# Side-chain edits in a minibinder against Fructilactobacillus dUTPase

The target is dUTPase from Fructilactobacillus: MNIETMCKKTVNLYRQYDAKRQFIWKDTEHLSSILVSLNIHLGQLAEVCGLDYTKIDGITDSSKELRLEKLVVVMQDFILLSTICNWTDKLSISEKETKRLTILPKDDKNQLNILYLSIENMLLKSFYEKDVIAFHHAWILFLKWGKTDLNFTENEIQVAFQKKIEKDLKLI

The starting minibinder is: SSAAEELRRRLEEIYDILMAALGDPNVTSEDWDEAEAIFYSILGVDDDDDDSAEEVEALFERVARLRARVQERRRRQ

Backbone model:
């Protein structure tokens, strides 16, 4: 999984989109807007993963493809957030951390709820306290979700990410 | 190896205890900070390092103290 390439493609995509809209962000409006988008998409990932306890119309497991699509959208938002904060180096993880993530236990339902809440807590901490370490931990927890709990390989994520970029470029 | 497999089992146990403790409504912000530190330390343990067993035992003691602290607050309610 080539994070540096993913970052370049995401930045290029949204530079083109902003230019087409003739839109110039104020720094504070840009950061908070990206974080809101990330939170919306993280909730959509949680929804397709079946975390919505209050859903009355029953629980049907979503397709692996839909879960991967939602994962990649969140990944793009993390990349955008990192770019605005100048934290893109915190999207890198060591080989040791990568190995550890894949052998951690697959979360049960209650553990997934806590994982989700932990990601949200770390993202808010990163925003209000300008805490780069909290941002990095949110990213690591998100990768644990995708790689271990959802069992996606780095190649599957890379391919889906490239597909998303290509689709988005056609839409703008 | 058998030593690396035992280390991995101990780390999985630490993770499970950590997540159970964090699920308790009596968790404070200080508890979240300690849990974050423990989780990050789990990621840094090297299965191939001879000193890792001592590091893992220290992590187990930390997560056990966290669990005990959270459980004690629960009993006071």
């Amino acid at each position: 999984m080539n994070i540096e390439t993913m970052c370049k493609k995401t930045v290029n995509l949204y530079r083109q989109y902003d230019a087409k809209r003739q839109f110039i962000w104020k720094d504070t409006e840009h950061l908070s807007s990206i974080l809101v988008s990330l939170n919306i998409h993280l909730g959509q990932l949680a929804e397709v993963c079946g975390l919505d306890y209050t859903k009355i119309d029953g629980i049907t497991d979503s397709s692996k493809e839909l879960r991967l699509e939602k994962l990649v959208v969140v990944m793009q938002d993390f990349i955008l957030l990192s770019t605005i904060c100048n934290w893109t180096d915190k999207l890198s993880i060591s080989e040791k951390e990568t190995k550890r993530l894949t052998i951690l236990p697959k979360d049960d339902k209650n553990q997934l709820n806590i994982l989700y809440l932990s990601i949200e807590n770390m993202l808010l901490k990163s925003f209000y306290e300008k805490d780069v370490i909290a941002f990095h931990h949110a990213w690591i927890l998100f990768l644990k979700w995708g790689k271990t709990d959802l069992n996606f390989t780095e190649n599957e994520i890379q391919v889906a990410f490239q597909k998303k970029i290509e689709k988005d470029l056609k839409l703008i | 190896s058998s030593a690396a497999e035992e280390l991995r089992r101990r780390l999985e146990e630490i993770y499970d205890i950590l997540m159970a403790a964090l699920g308790d409504p009596n968790v404070t912000s200080e508890d979240w900070d300690e849990a974050e530190a423990i989780f990050y330390s789990i990621l840094g343990v090297d299965d191939d390092d001879d000193d890792s067993a001592e590091e893992v035992e220290a992590l187990f003691e930390r997560v056990a103290r966290l669990r005990a602290r959270v459980q004690e607050r629960r009993r006071r309610q």

All structures and outcomes here are computed rather than measured, so every statement about binding is a prediction from a modeled interface.

(1) The first variant combines E12F and L43E. In the starting binder, Glu12 on helix 1 rests against target Pro105, and Leu43 on helix 2 meets target Arg100, Leu101 and Ile140. The variant is predicted to bind much more weakly, and no reliable pose emerges. Burying a carboxylate among hydrophobic side chains is a plausible cause, although the edits are not separated.

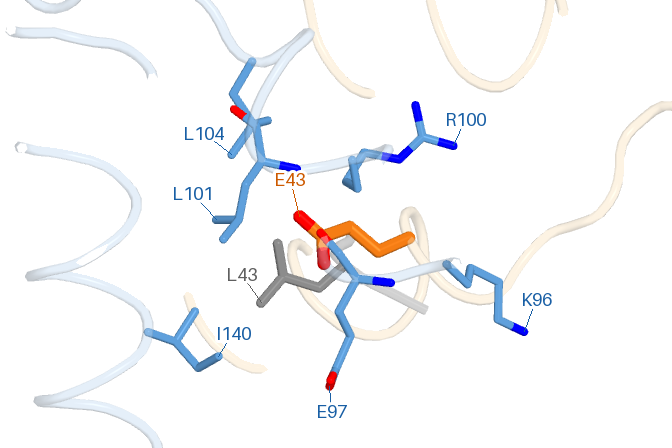
L43E laid onto the starting pose near target Arg100, Leu101 and Ile140, with the old side chain gray, the new one orange and target residues blue. In every panel, a dashed line is a polar contact in that particular model; the text counts only contacts that most of the models share.

(2) E12D shortens the binder side chain lying against target Pro105. Predicted binding is essentially unchanged, and the starting design remains the parent. Asp12 still reaches the proline, suggesting that this contact does not need glutamate's extra length.

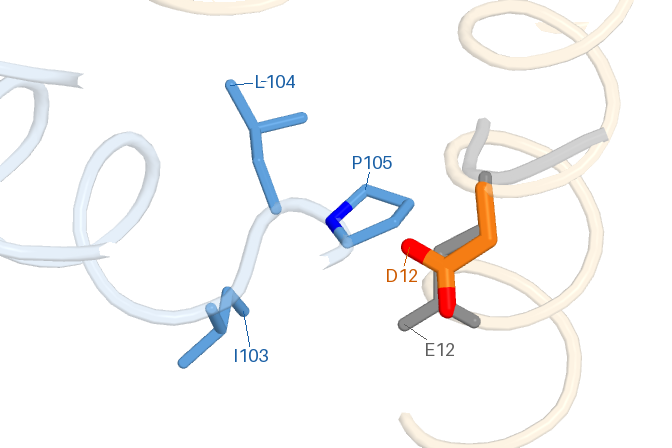
E12D beside target Ile103, Leu104 and Pro105.

(3) D16N and D48N neutralize binder Asp16, which hydrogen-bonds from helix 1 to target Gln111, and loop residue Asp48, which grazes target Lys99. The variant is predicted to bind about as tightly as the parent and is set aside. Asn16 keeps the hydrogen bond and Asn48 makes no lasting contact, so neither charge appears important.

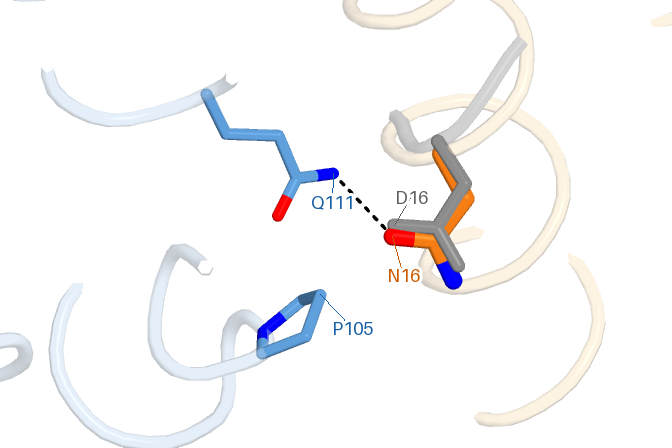
D16N near target Pro105 and Gln111.

(4) W32R replaces a helix 2 tryptophan that leans on target Ser118. This variant is predicted to bind more tightly and becomes the parent. Arg32 only brushes target Asn121. Elsewhere, binder Leu43 gains contact with target Glu97, while binder Leu22 and Glu36 lose their contacts with target Ile114 and Lys125, respectively. These changes do not readily explain the gain.

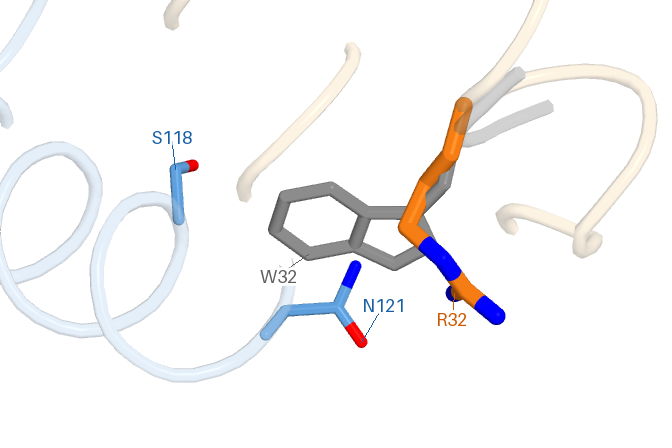
W32R beside target Ser118 and Asn121.

(5) Y15H alters a helix 1 tyrosine that lies against target Leu104, Pro105 and Asp107 and hydrogen-bonds to Asp107 and Lys144. Much weaker binding is predicted, and the parent stands. His15 preserves the hydrogen bonds but packs only against Pro105, which suggests that polar contacts cannot make up for the fit of the larger ring.

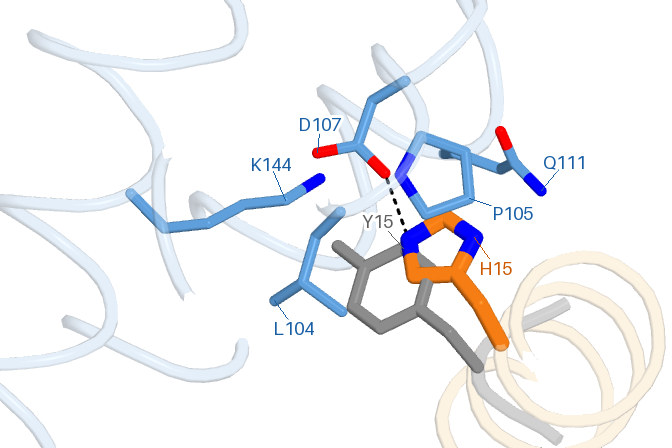
Y15H among target Leu104, Pro105, Asp107 and Lys144.

(6) E12R reverses the charge of the binder residue touching target Pro105. Predicted binding stays level, so the edit is not kept. Arg12 retains that contact and hydrogen-bonds to the backbone of target Ile103; binder Leu11 also reaches Ile103, and binder Glu36 recovers its salt bridge to target Lys125. These additions apparently bring little net benefit.

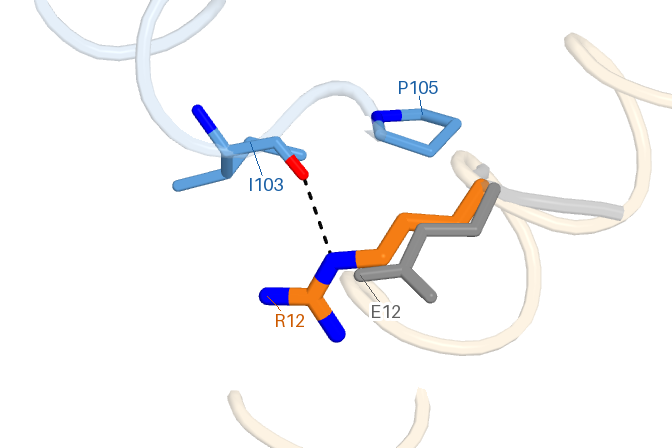
E12R next to target Ile103 and Pro105.

(7) E12R is now paired with D16L, changing the binder residues that touch target Pro105 and hydrogen-bond to target Gln111, respectively. The pair is predicted to bind much like the parent, which is retained. Arg12 again bonds to the target's Ile103 backbone, while Leu16 trades its predecessor's hydrogen bond for contact with Pro105. Binder Ile42 and Leu43 lose some packing, so gains and losses may cancel.

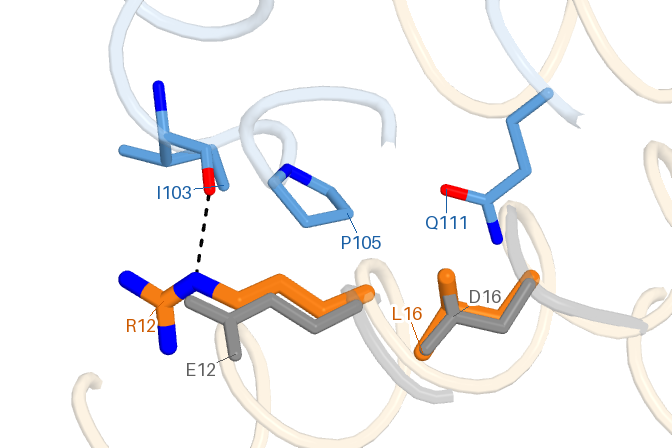
E12R and D16L near target Ile103, Pro105 and Gln111.

(8) Y40E puts an acid in place of a helix 2 ring resting on target His136 and His137. No appreciable change in binding is predicted, and the parent keeps its tyrosine. Glu40 hydrogen-bonds to His136 but sits near target Glu97, where repulsion may offset the new bond.

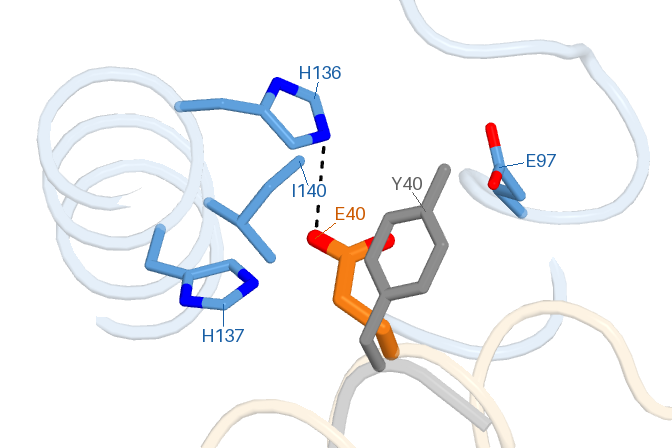
Y40E with target Glu97, His136 and His137.

(9) R8H and E12R change helix 1 residues that contact target Ile103 and Pro105, respectively. The resulting variant is predicted to bind more tightly, and both edits are carried forward. His8 stays against Ile103 and adds a hydrogen bond to target Arg100, while Arg12 bonds to the Ile103 backbone and lies along target Ile103, Leu104 and Pro105. Since E12R alone is neutral in the same parent, the gain probably comes from His8 or from the combination, which avoids neighboring arginines near Arg100.

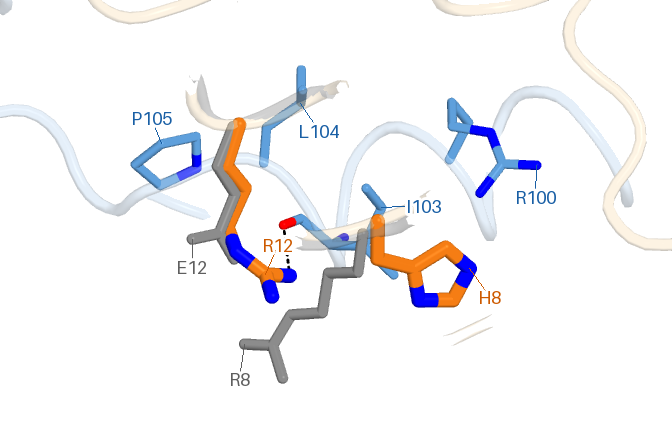
R8H and E12R beside target Arg100, Ile103, Leu104 and Pro105.

(10) Y15S removes the binder ring that covers target Leu104 and Pro105 and presents a hydroxyl to target Asp107 and Lys144. The variant is predicted to bind far more weakly and is discarded. Ser15 touches only Pro105, and nearby binder Asp16 and Met19 lose their contacts with target Gln111 and Leu115. Serine seems too short to deliver its hydroxyl to the same partners.

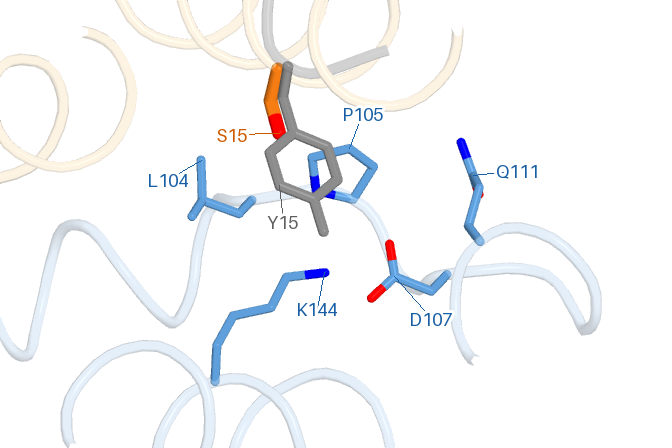
Y15S among target Leu104, Pro105, Asp107 and Lys144.

(11) Y15E replaces the same tyrosine, while E36Y replaces a helix 2 glutamate that contacts target Met122, hydrogen-bonds to target His137 and pairs with target Lys125. Predicted binding is much weaker, leaving the parent in place. The variant cannot be positioned with confidence. Losing the ring and bringing an acid toward target Asp107 could be responsible, though E36Y may contribute.

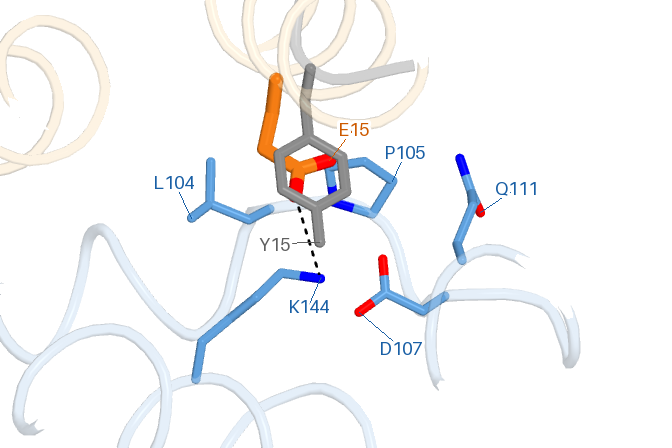
Y15E with target Leu104, Pro105, Asp107 and Lys144.

(12) Y15R and R32V exchange the binder tyrosine linking target Asp107 and Lys144 and the arginine that skims target Asn121. This variant is predicted to bind more weakly and is not adopted. Val32 remains peripheral. Arg15 touches target Leu104 and forms a salt bridge with Asp107, but leaves target Pro105 and brings positive charge near Lys144. A site holding both charges may suit a neutral hydroxyl better, although the effect of R32V is not isolated.

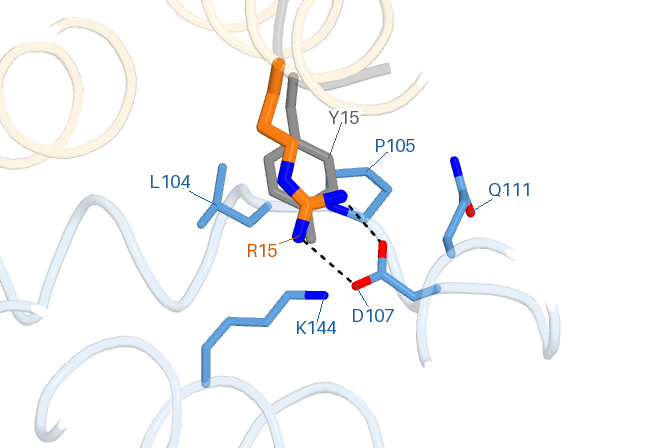
Y15R near target Leu104, Asp107 and Lys144.

(13) E36L and R67L introduce leucines at binder Glu36, which engages target Met122, Lys125 and His137, and at Arg67 on helix 3, which has no persistent target contact. Tighter binding is predicted, and the variant becomes the parent. Leu36 gives up the salt bridge and hydrogen bond but nestles against target Met122, His137 and Leu141. A better match to this largely nonpolar patch is the likely reason, but neither edit is tested alone.

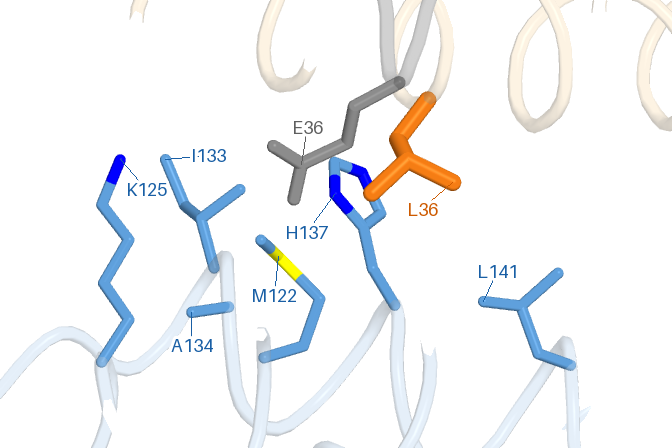
E36L among target Met122, Lys125, His137 and Leu141.

(14) L43F enlarges the binder side chain seated among target Glu97, Arg100, Leu101 and Ile140. The variant is predicted to bind more weakly, so leucine stays. Phe43 has the same neighbors, but binder His8 loses its bond to Arg100, and binder Leu36 parts from target His137 and Leu141. The bulkier ring may disturb the fit elsewhere.

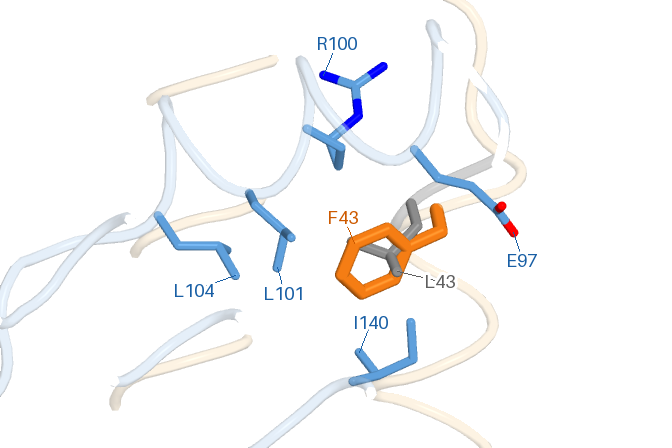
L43F among target Glu97, Arg100, Leu101 and Ile140.

(15) R12F and Y15K replace the binder arginine bonded to the target's Ile103 backbone and the tyrosine bonded to target Asp107 and Lys144. The prediction is for far weaker binding, and both edits are dropped. Phe12 lies on target Leu104 and Pro105, while Lys15 pairs with Asp107 and bonds to target Gln111. However, the pose shifts, and binder His8, Leu11 and Met19 lose contacts, suggesting that helix 1 is less well seated.

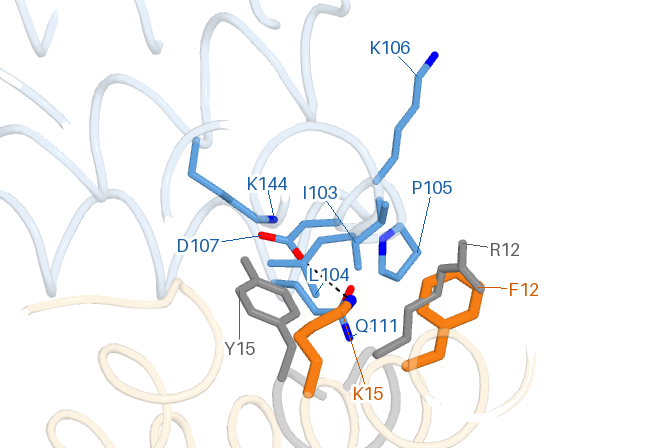
R12F and Y15K near target Leu104, Pro105, Asp107 and Gln111.

(16) R12H and L22Q alter binder Arg12, which engages target Ile103 and Pro105, and Leu22, farther along helix 1 and barely within reach of target Ile114 and Ser118. The variant is predicted to bind much more weakly, and the parent is kept. His12 retains Pro105 but loses the backbone bond, while Gln22 meets target Leu117. Binder His8, Leu11 and Met19 again shed contacts, so either edit, or both, may loosen the helix from the target.

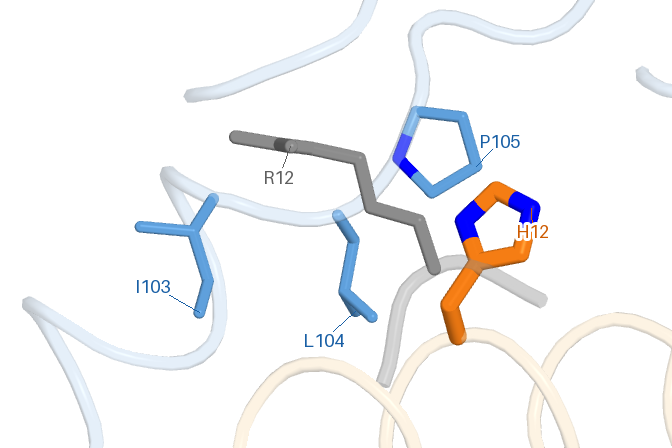
R12H beside target Ile103, Leu104 and Pro105.

(17) Y40E is made in the current parent, where Tyr40 hydrogen-bonds to target Glu97 and touches target His136. Here the variant is predicted to bind more tightly, and the edit is kept. Glu40 lies against target His136, His137 and Ile140 and hydrogen-bonds to His137, without the close approach to Glu97 seen in variant 8. The intervening removal of binder Glu36 may have freed His137 for a new partner and relieved repulsion between neighboring acids.

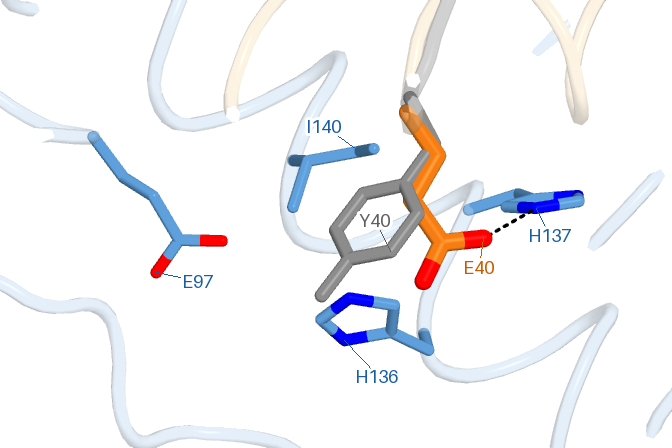
Y40E with target Glu97, His136, His137 and Ile140.

(18) Y15E and F39L remove binder Tyr15, bonded to target Asp107 and Lys144, and Phe39 on helix 2, which contacts target Leu104, Ile140, Leu141 and Lys144. Binding is predicted to be much weaker, and neither edit is retained. Glu15 pairs with Lys144 but faces the like charge of Asp107, while Leu39 scarcely reaches Leu141. Lost aromatic packing probably matters, although the cost cannot be divided between the edits.

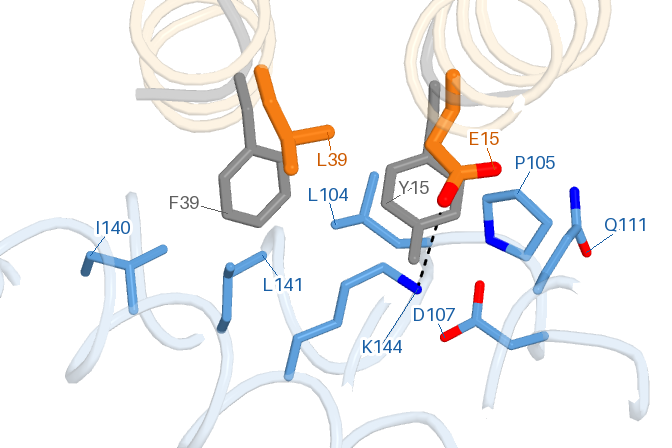
Y15E and F39L among target Leu104, Asp107, Ile140, Leu141 and Lys144.

The best design overall is variant 17, which carries R8H, E12R, W32R, E36L, Y40E and R67L. It has a confidently modeled interface and is predicted to bind much more tightly than the starting design.

Its sequence is: SSAAEELHRRLREIYDILMAALGDPNVTSEDRDEALAIFESILGVDDDDDDSAEEVEALFERVARLLARVQERRRRQ

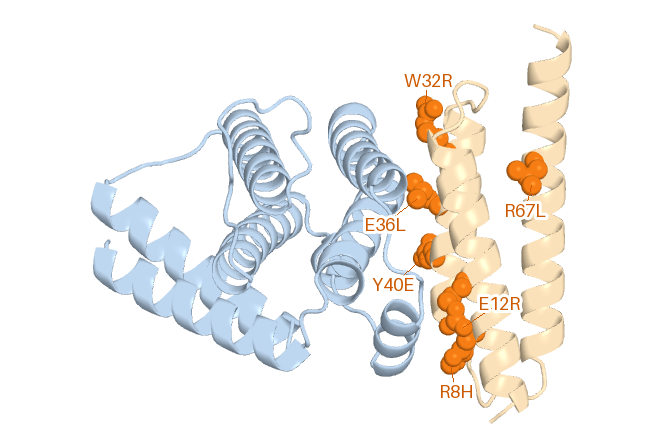
The final complex, with the target pale blue, the binder pale orange and side chains that differ from the start shown as orange spheres.

On binder helix 1, the predictions favor tyrosine at position 15, with its ring against target Leu104 and Pro105 and its neutral hydroxyl between target Asp107 and Lys144. Every variant that replaces it is predicted to bind more weakly. Binder His8 and Arg12 are favored together, hydrogen-bonding to target Arg100 and the Ile103 backbone, whereas position 16 appears tolerant. Binder Met19 covers target Ile114 and Leu115, though no edit tests it.

On helix 2, the predictions favor a hydrophobic face of Leu36, Phe39 and Leu43 against target Leu101, Met122, Ile140 and Leu141, with the evidence for positions 36 and 39 coming only from paired edits. Binder Glu40 is favored beside target His137 in the later design that lacks Glu36, and arginine is preferred to tryptophan at position 32 for reasons that remain unclear. The changes to avoid are smaller or charged residues at position 15, added bulk and probably negative charge at position 43, and new salt bridges gained at the expense of close packing.